# A nanobody against the helices of a tautomerase-like protein

The target was a 4-oxalocrotonate tautomerase-like domain-containing protein from Alteromonadaceae.

Target sequence: MPIVKFHLADKDISDDQIESVIEQATQIYAEVLDSPVERIRVFVDLHAPNLIGVGGKLVSKGGKNAPFFEFIVMKGRTLAQRQAIAEQFTAMLAATLNVDRAEIRGNCYTVEPENWSIAGSLASEIRKAEIEARANAAS

Starting nanobody: EVQLVESGGGLVQAGGSLRLSCVASGITKKGSFMAWYRQPPGNERDWVATILIKFTLFADSVKGRFTVSRDNAKNTLYLQMNSLEPEDTATYYCWDIKNNIWGQGTLVTVSS

The starting design lay across two helical stretches of the target, with Phe33 of CDR1 bridging them at target Ile28, Glu31, Val32 and Gln88. CDR2 ran from the target's Gln24 and Gln27 over to Met92 and Ala95, while CDR3 reached its Ala84, Gln88 and Asp34. In the framework, Tyr37 hydrogen-bonded to target Glu87, and Trp47 rested on target Ala91.

Residues are numbered sequentially along each chain, without an antibody numbering scheme. Every structure here, and every mutation's effect, was inferred by computation rather than measured.

## CDR2 and its neighbours

The first mutant combined L52T, L57A and N100G. Leu57 had packed against target Met92 and Ala95, while Leu52 grazed target Gln27 and Ile28, and Asn100 brushed target Ala80. The result was a large predicted loss, with no reliable binding pose. Trimming two leucines may have removed too much nonpolar surface, though no single mutation could be blamed.

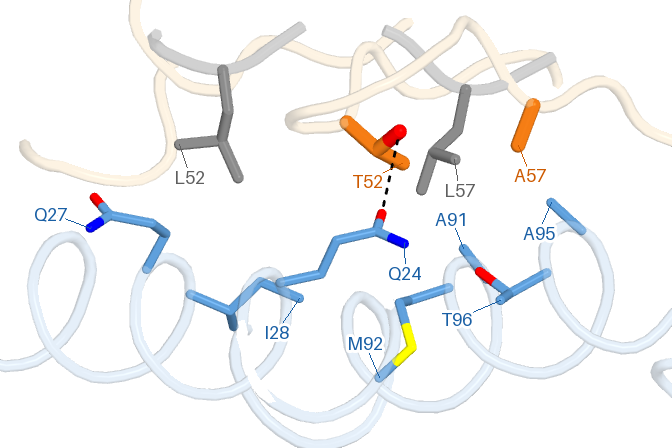
L57A and L52T near target Gln27, Ile28, Met92 and Ala95, with old side chains in gray, new ones in orange and target residues in blue. Dashes in these pictures mark polar contacts in a single prediction; the text goes by what most predictions agree on, which may be fewer bonds.

F33Y, F55G and K98N altered all three CDRs. Phe33 had bridged the helices, Phe55 had covered target Gln24 and Gln27, and Lys98 had formed a salt bridge with target Asp34. This mutant badly underperformed the starting design in silico and could not be placed with confidence. Losing both an aromatic ring and a charge pair was a plausible cause.

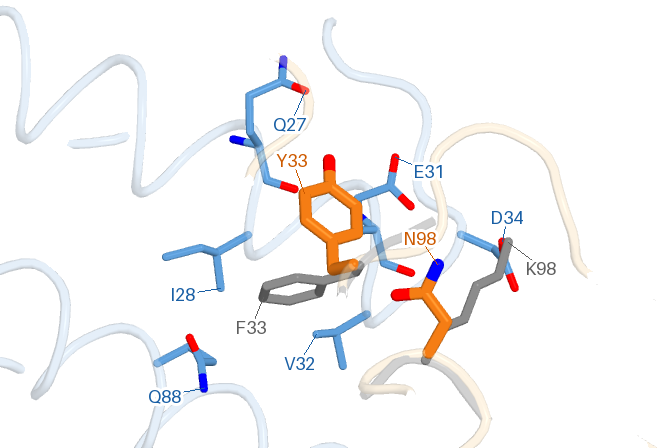
F33Y and K98N, overlaid on the earlier pose, near target Ile28, Glu31, Asp34 and Gln88.

L52Y and F55H changed two binder residues beside target Gln27, the lightly touching leucine and the more firmly packed phenylalanine. Together they were predicted to weaken binding sharply, and no convincing complex emerged. Tyrosine may have been too bulky, or histidine too polar to replace phenylalanine.

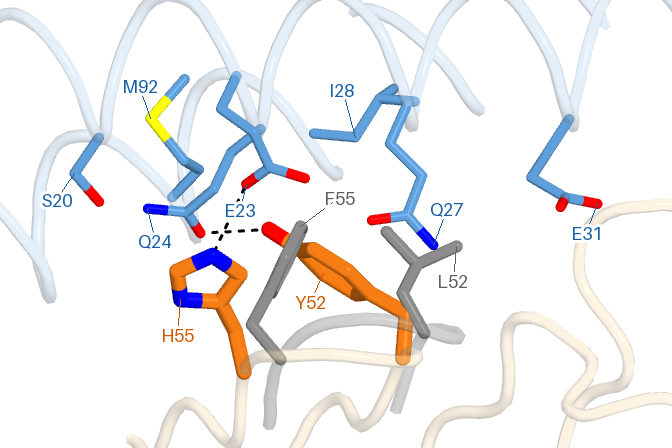
L52Y and F55H beside target Gln24, Gln27 and Ile28.

T50I replaced a CDR2 threonine that hydrogen-bonded to target Gln88. On its own, it was predicted to be very harmful, leaving the pose uncertain. Isoleucine branches like threonine but is larger and has no hydroxyl, so it probably cost the glutamine a partner and may have crowded it too.

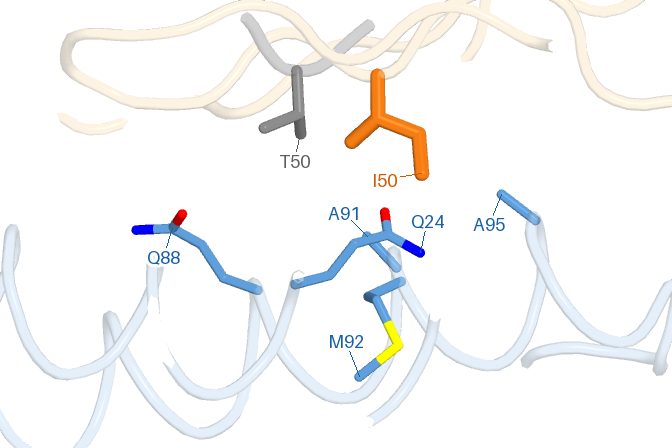
T50I near target Gln88, Ala91 and Met92.

L57Q put an amide where leucine had lain against target Met92 and Ala95. The mutant underperformed in silico. Gln57 only skimmed target Ala91 and Ala95 and no longer reached Met92, which suggested that this patch of methyl groups and methionine preferred a nonpolar partner.

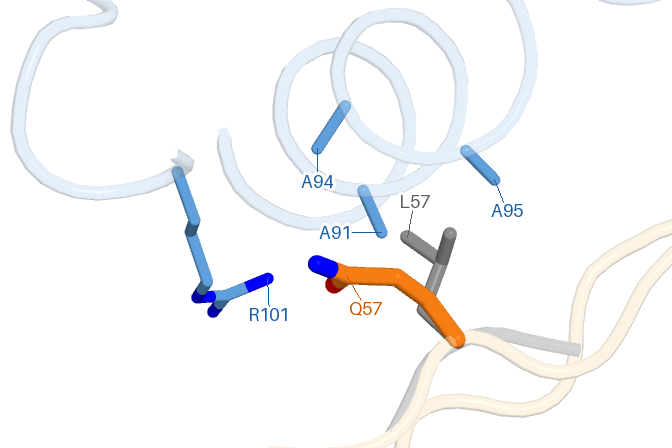
L57Q near target Ala91 and Ala95, with the old binder overlaid on the new pose.

## CDR3 against target Gln88

I97F enlarged a CDR3 residue that packed against target Gln88. A large predicted loss followed, and the nanobody had no dependable placement. A rigid ring may have been more than the space between the two proteins could hold.

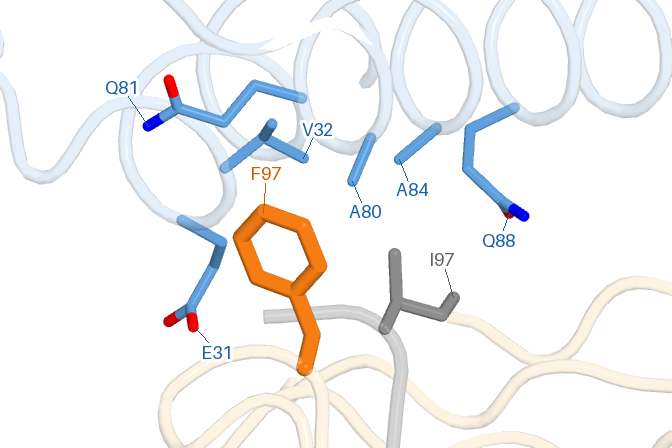
I97F among target Val32, Ala84 and Gln88.

I97V shortened that same Gln88-facing isoleucine by one carbon. This was predicted to strengthen binding, and the mutant became the current lead. Val97 made only light contact with target Val32, Ala84 and Gln88. Taken with the phenylalanine result, that suggested a tight spot where a smaller side chain let the surrounding interface settle.

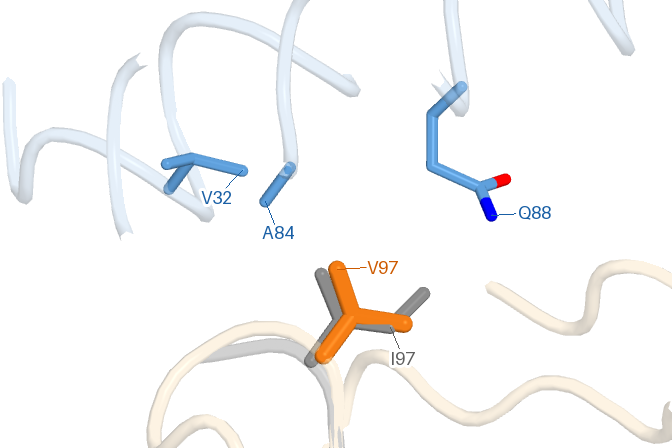
I97V beside target Val32, Ala84 and Gln88.

## CDR1 and CDR2 between the helices

S32T and F33Y were made together in the current lead, where Ser32 hydrogen-bonded to target Glu31 and Phe33 packed against target Ile28, Glu31, Val32 and Gln88. The pair was predicted to be harmless but no real help, and was not kept. Tyr33 preserved the packing and added a hydrogen bond to Gln88, while Thr32 merely grazed Glu31. One bond may have offset the other. Tyrosine's fit here also made it a less likely culprit in the earlier triple mutant.

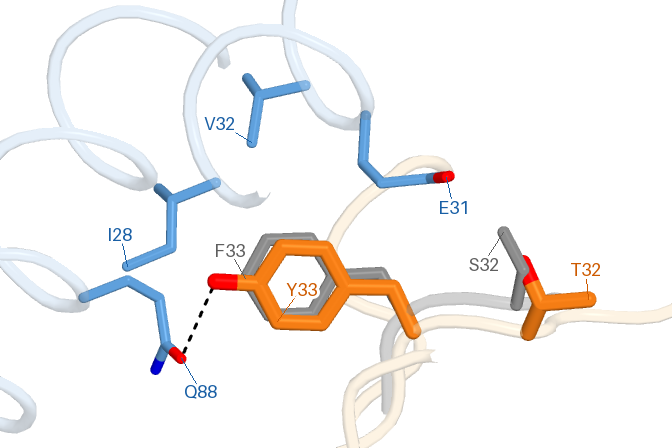
F33Y and S32T against target Ile28, Glu31, Val32 and Gln88.

The next mutant carried T50I, L57H and F58S. Thr50 had bonded to target Gln88, Leu57 now lay against target Gln24, Met92 and Ala95, and Phe58 just reached Ala95. Predicted binding fell steeply, with no trustworthy pose. T50I had done as much alone, so little could be learned about its companions.

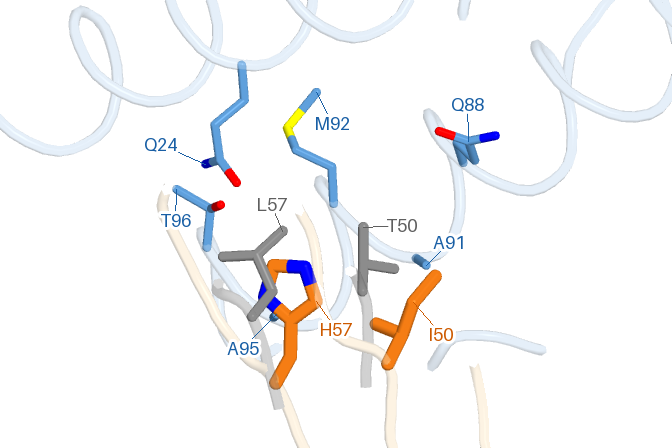
L57H and T50I near target Gln24, Gln88, Met92 and Ala95.

F33L exchanged the ring that spanned target Ile28, Glu31, Val32 and Gln88 for a smaller aliphatic group. It brought a predicted loss. Leu33 packed only against Glu31, and two nearby hydrogen bonds disappeared, from binder Ser32 to target Glu31 and from binder Tyr37 to target Gln88. The ring seemed to fill the gap between the helices while also holding its neighbours in position.

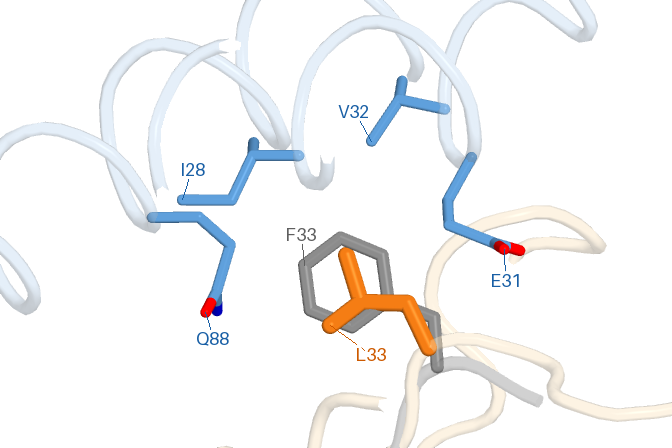
F33L facing target Ile28, Glu31, Val32 and Gln88.

T50I was also paired with N100K, changing the partner of target Gln88 along with an asparagine that now rested on target Ala80. The mutant fell far behind the current lead in silico, and its pose was unresolved. Any effect of the lysine was obscured by the change at position 50.

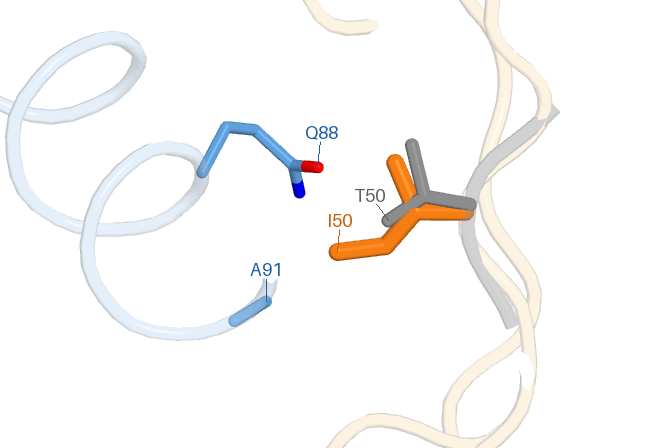
T50I, overlaid on the earlier pose, beside target Gln88 and Ala91.

F33W and T50H enlarged two residues that met target Gln88, one through packing and the other through a hydrogen bond. The combination was predicted to be severely harmful, and no credible arrangement was found. Histidine can form hydrogen bonds, but two bigger side chains converging on one glutamine may have overfilled the site.

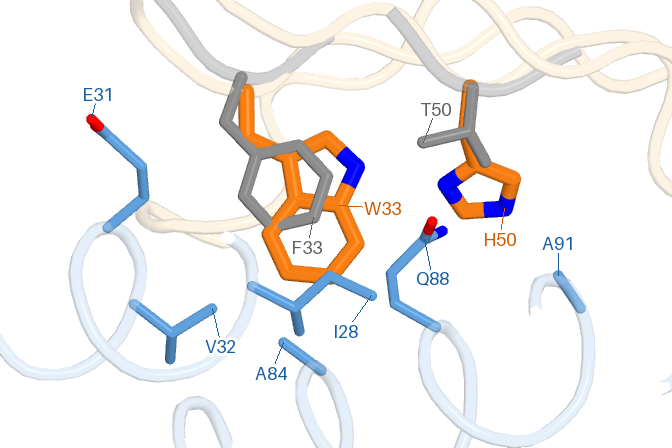
F33W and T50H, overlaid on the earlier pose, near target Ile28, Val32 and Gln88.

L52S, K54V and V97I came as a set. Leu52 had packed against target Gln27, Lys54 had brushed it, and Val97 had sat lightly against target Val32, Ala84 and Gln88. Binding was predicted to weaken. Ser52 made no consistent contact, Val54 packed on Gln27, and Ile97 pressed on Gln88 again. Undoing the earlier valine substitution probably contributed, and losing the leucine may have too.

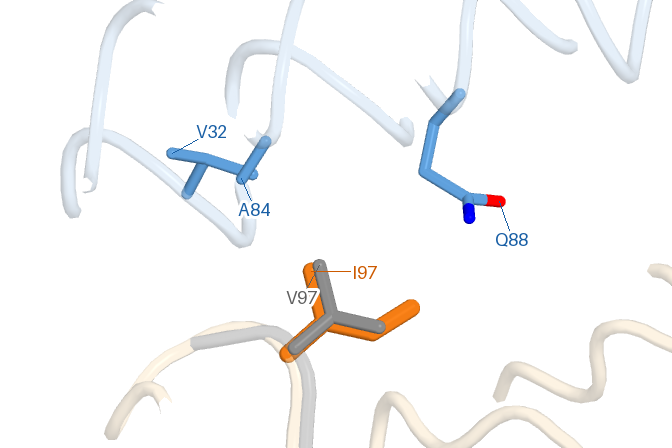
V97I beside target Val32, Ala84 and Gln88.

L52F and F55S added a ring at one CDR2 position and removed one from another. In the current lead, Leu52 covered target Gln27 and Phe55 covered target Gln24. The predicted loss was large, with no well-defined complex. All three mutants that replaced Phe55 had fared this way, hinting that its ring mattered, although each also carried other mutations.

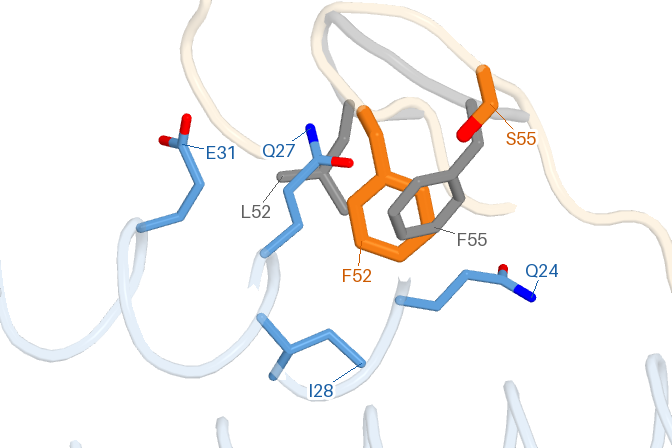
L52F and F55S near target Gln24, Gln27 and Ile28.

F33I offered another aliphatic replacement for the ring lying across target Ile28, Glu31, Val32 and Gln88. It underperformed by a wide margin in silico. Ile33 contacted target Gln27, Ile28 and Glu31 but missed Val32 and Gln88. Binder Leu52 picked up target Gln24, while binder Ser32 lost its bond to Glu31. As with leucine, a nonpolar side chain apparently was not enough without the reach to span both helices.

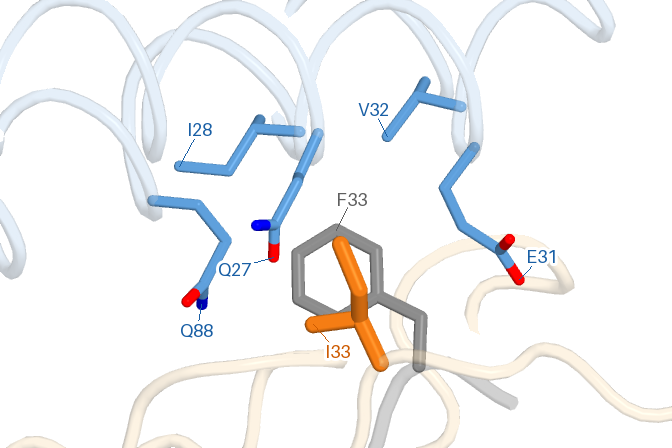
F33I among target Gln27, Ile28, Glu31, Val32 and Gln88.

## The rim of the interface

I53R, L57F and F58Y all fell in the CDR2 region. Ile53 had no consistent target contact, Leu57 packed against target Gln24, Met92 and Ala95, and Phe58 grazed Ala95. The trio gave a predicted gain and became the current lead.

Arg53 lay against target Gln27 and Glu31, hydrogen-bonding to the first and forming a salt bridge with the second. Phe57 kept the leucine's contacts and added target Ala91. Tyr58 still only brushed Ala95, and binder Trp47 lost its packing on that residue. The new charge pair and broader nonpolar cover were both plausible contributors, but neither was tested alone.

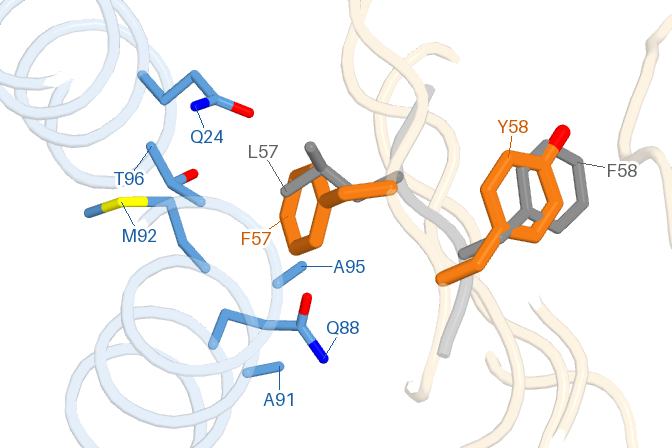
L57F and F58Y near target Gln24, Ala91, Met92 and Ala95.

G31L and N100L introduced leucines in CDR1 and CDR3. Gly31 had made no steady contact with the target, while Asn100 had rested on target Ala80. The pair was predicted to be helpful and was carried forward as the current lead.

Leu100 packed against target Ala80 and Gln81, while Leu31 still had no regular partner. Elsewhere, binder Lys98 traded packing on target Glu31 for a salt bridge and a hydrogen bond to its backbone. Binder Phe55 gained contact with target Glu23, and binder Trp95 lost contact with target Glu87. Leucine may have suited the alanine surface better than an amide did, but an indirect effect of Leu31 on loop shape could not be excluded.

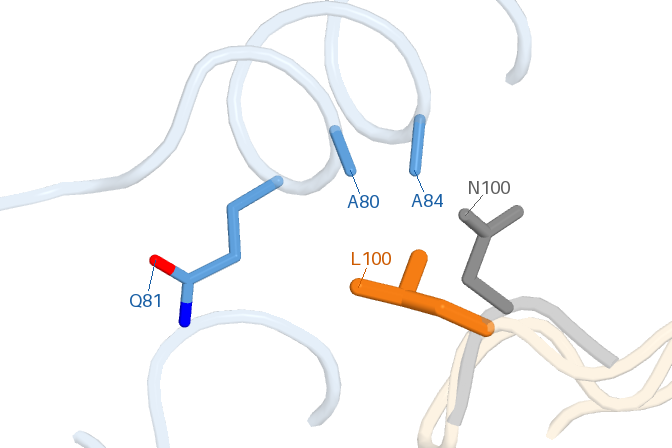
N100L beside target Ala80, Gln81 and Ala84.

S32G removed the CDR1 hydroxyl that hydrogen-bonded to target Glu31. This was predicted to weaken binding, so the serine stayed. Gly32 had no lasting contact with the target. The missing bond was the simplest explanation, though glycine may also have loosened the loop.

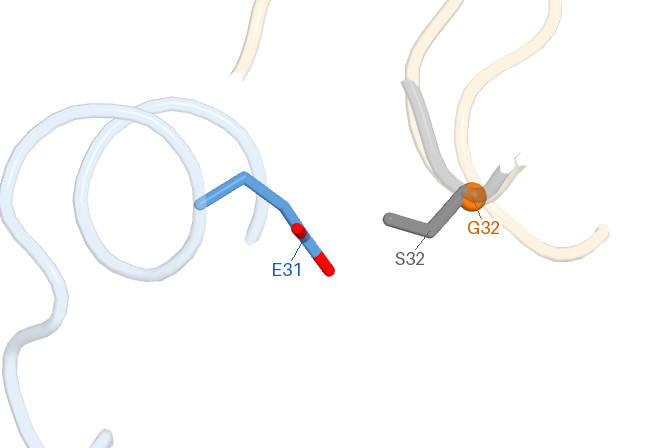
S32G next to target Glu31.

## The interface as a whole

The best design was the G31L and N100L mutant, which also carried I53R, L57F, F58Y and I97V. It far outperformed the starting nanobody in silico, and its interface was predicted with confidence. That model also showed framework Lys63 hydrogen-bonding to target Asn98 and the backbone of target Ala95.

Final nanobody: EVQLVESGGGLVQAGGSLRLSCVASGITKKLSFMAWYRQPPGNERDWVATILRKFTFYADSVKGRFTVSRDNAKNTLYLQMNSLEPEDTATYYCWDVKNLIWGQGTLVTVSS

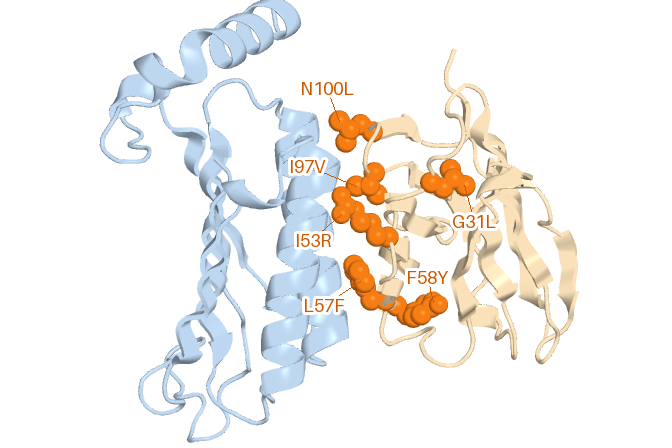
The final complex, with the target in pale blue, the nanobody in pale orange and side chains that differ from the start as orange spheres.

At the centre, the predictions favored a six-membered aromatic ring at binder position 33, spanning target Ile28, Val32 and Gln88. Around Gln88 they favored small side chains, with a hydrogen-bonding threonine at 50 and valine at 97. Binder Tyr37, Trp47 and Trp95 also met that helix but were never varied.

Toward the edges, the favored designs placed nonpolar side chains on the helix surfaces: leucine at 52 and phenylalanine at 55 near target Gln24, phenylalanine at 57 over target Met92 and Ala95, and leucine at 100 on target Ala80. They met the acidic target Glu31 and Asp34 with binder Ser32, Arg53 and Lys98. Of these edge choices, only the serine and the preference for a nonpolar residue at 57 had support from single mutations.

The predictions argued against leucine or isoleucine at 33, isoleucine at 50, extra bulk at 97, glutamine at 57 and glycine at 32. Overall, they favored a binder that filled the gap between the helices, gave target Gln88 a hydrogen bond without crowding it, and offered hydrogen-bond donors and positive charge to the acidic rim.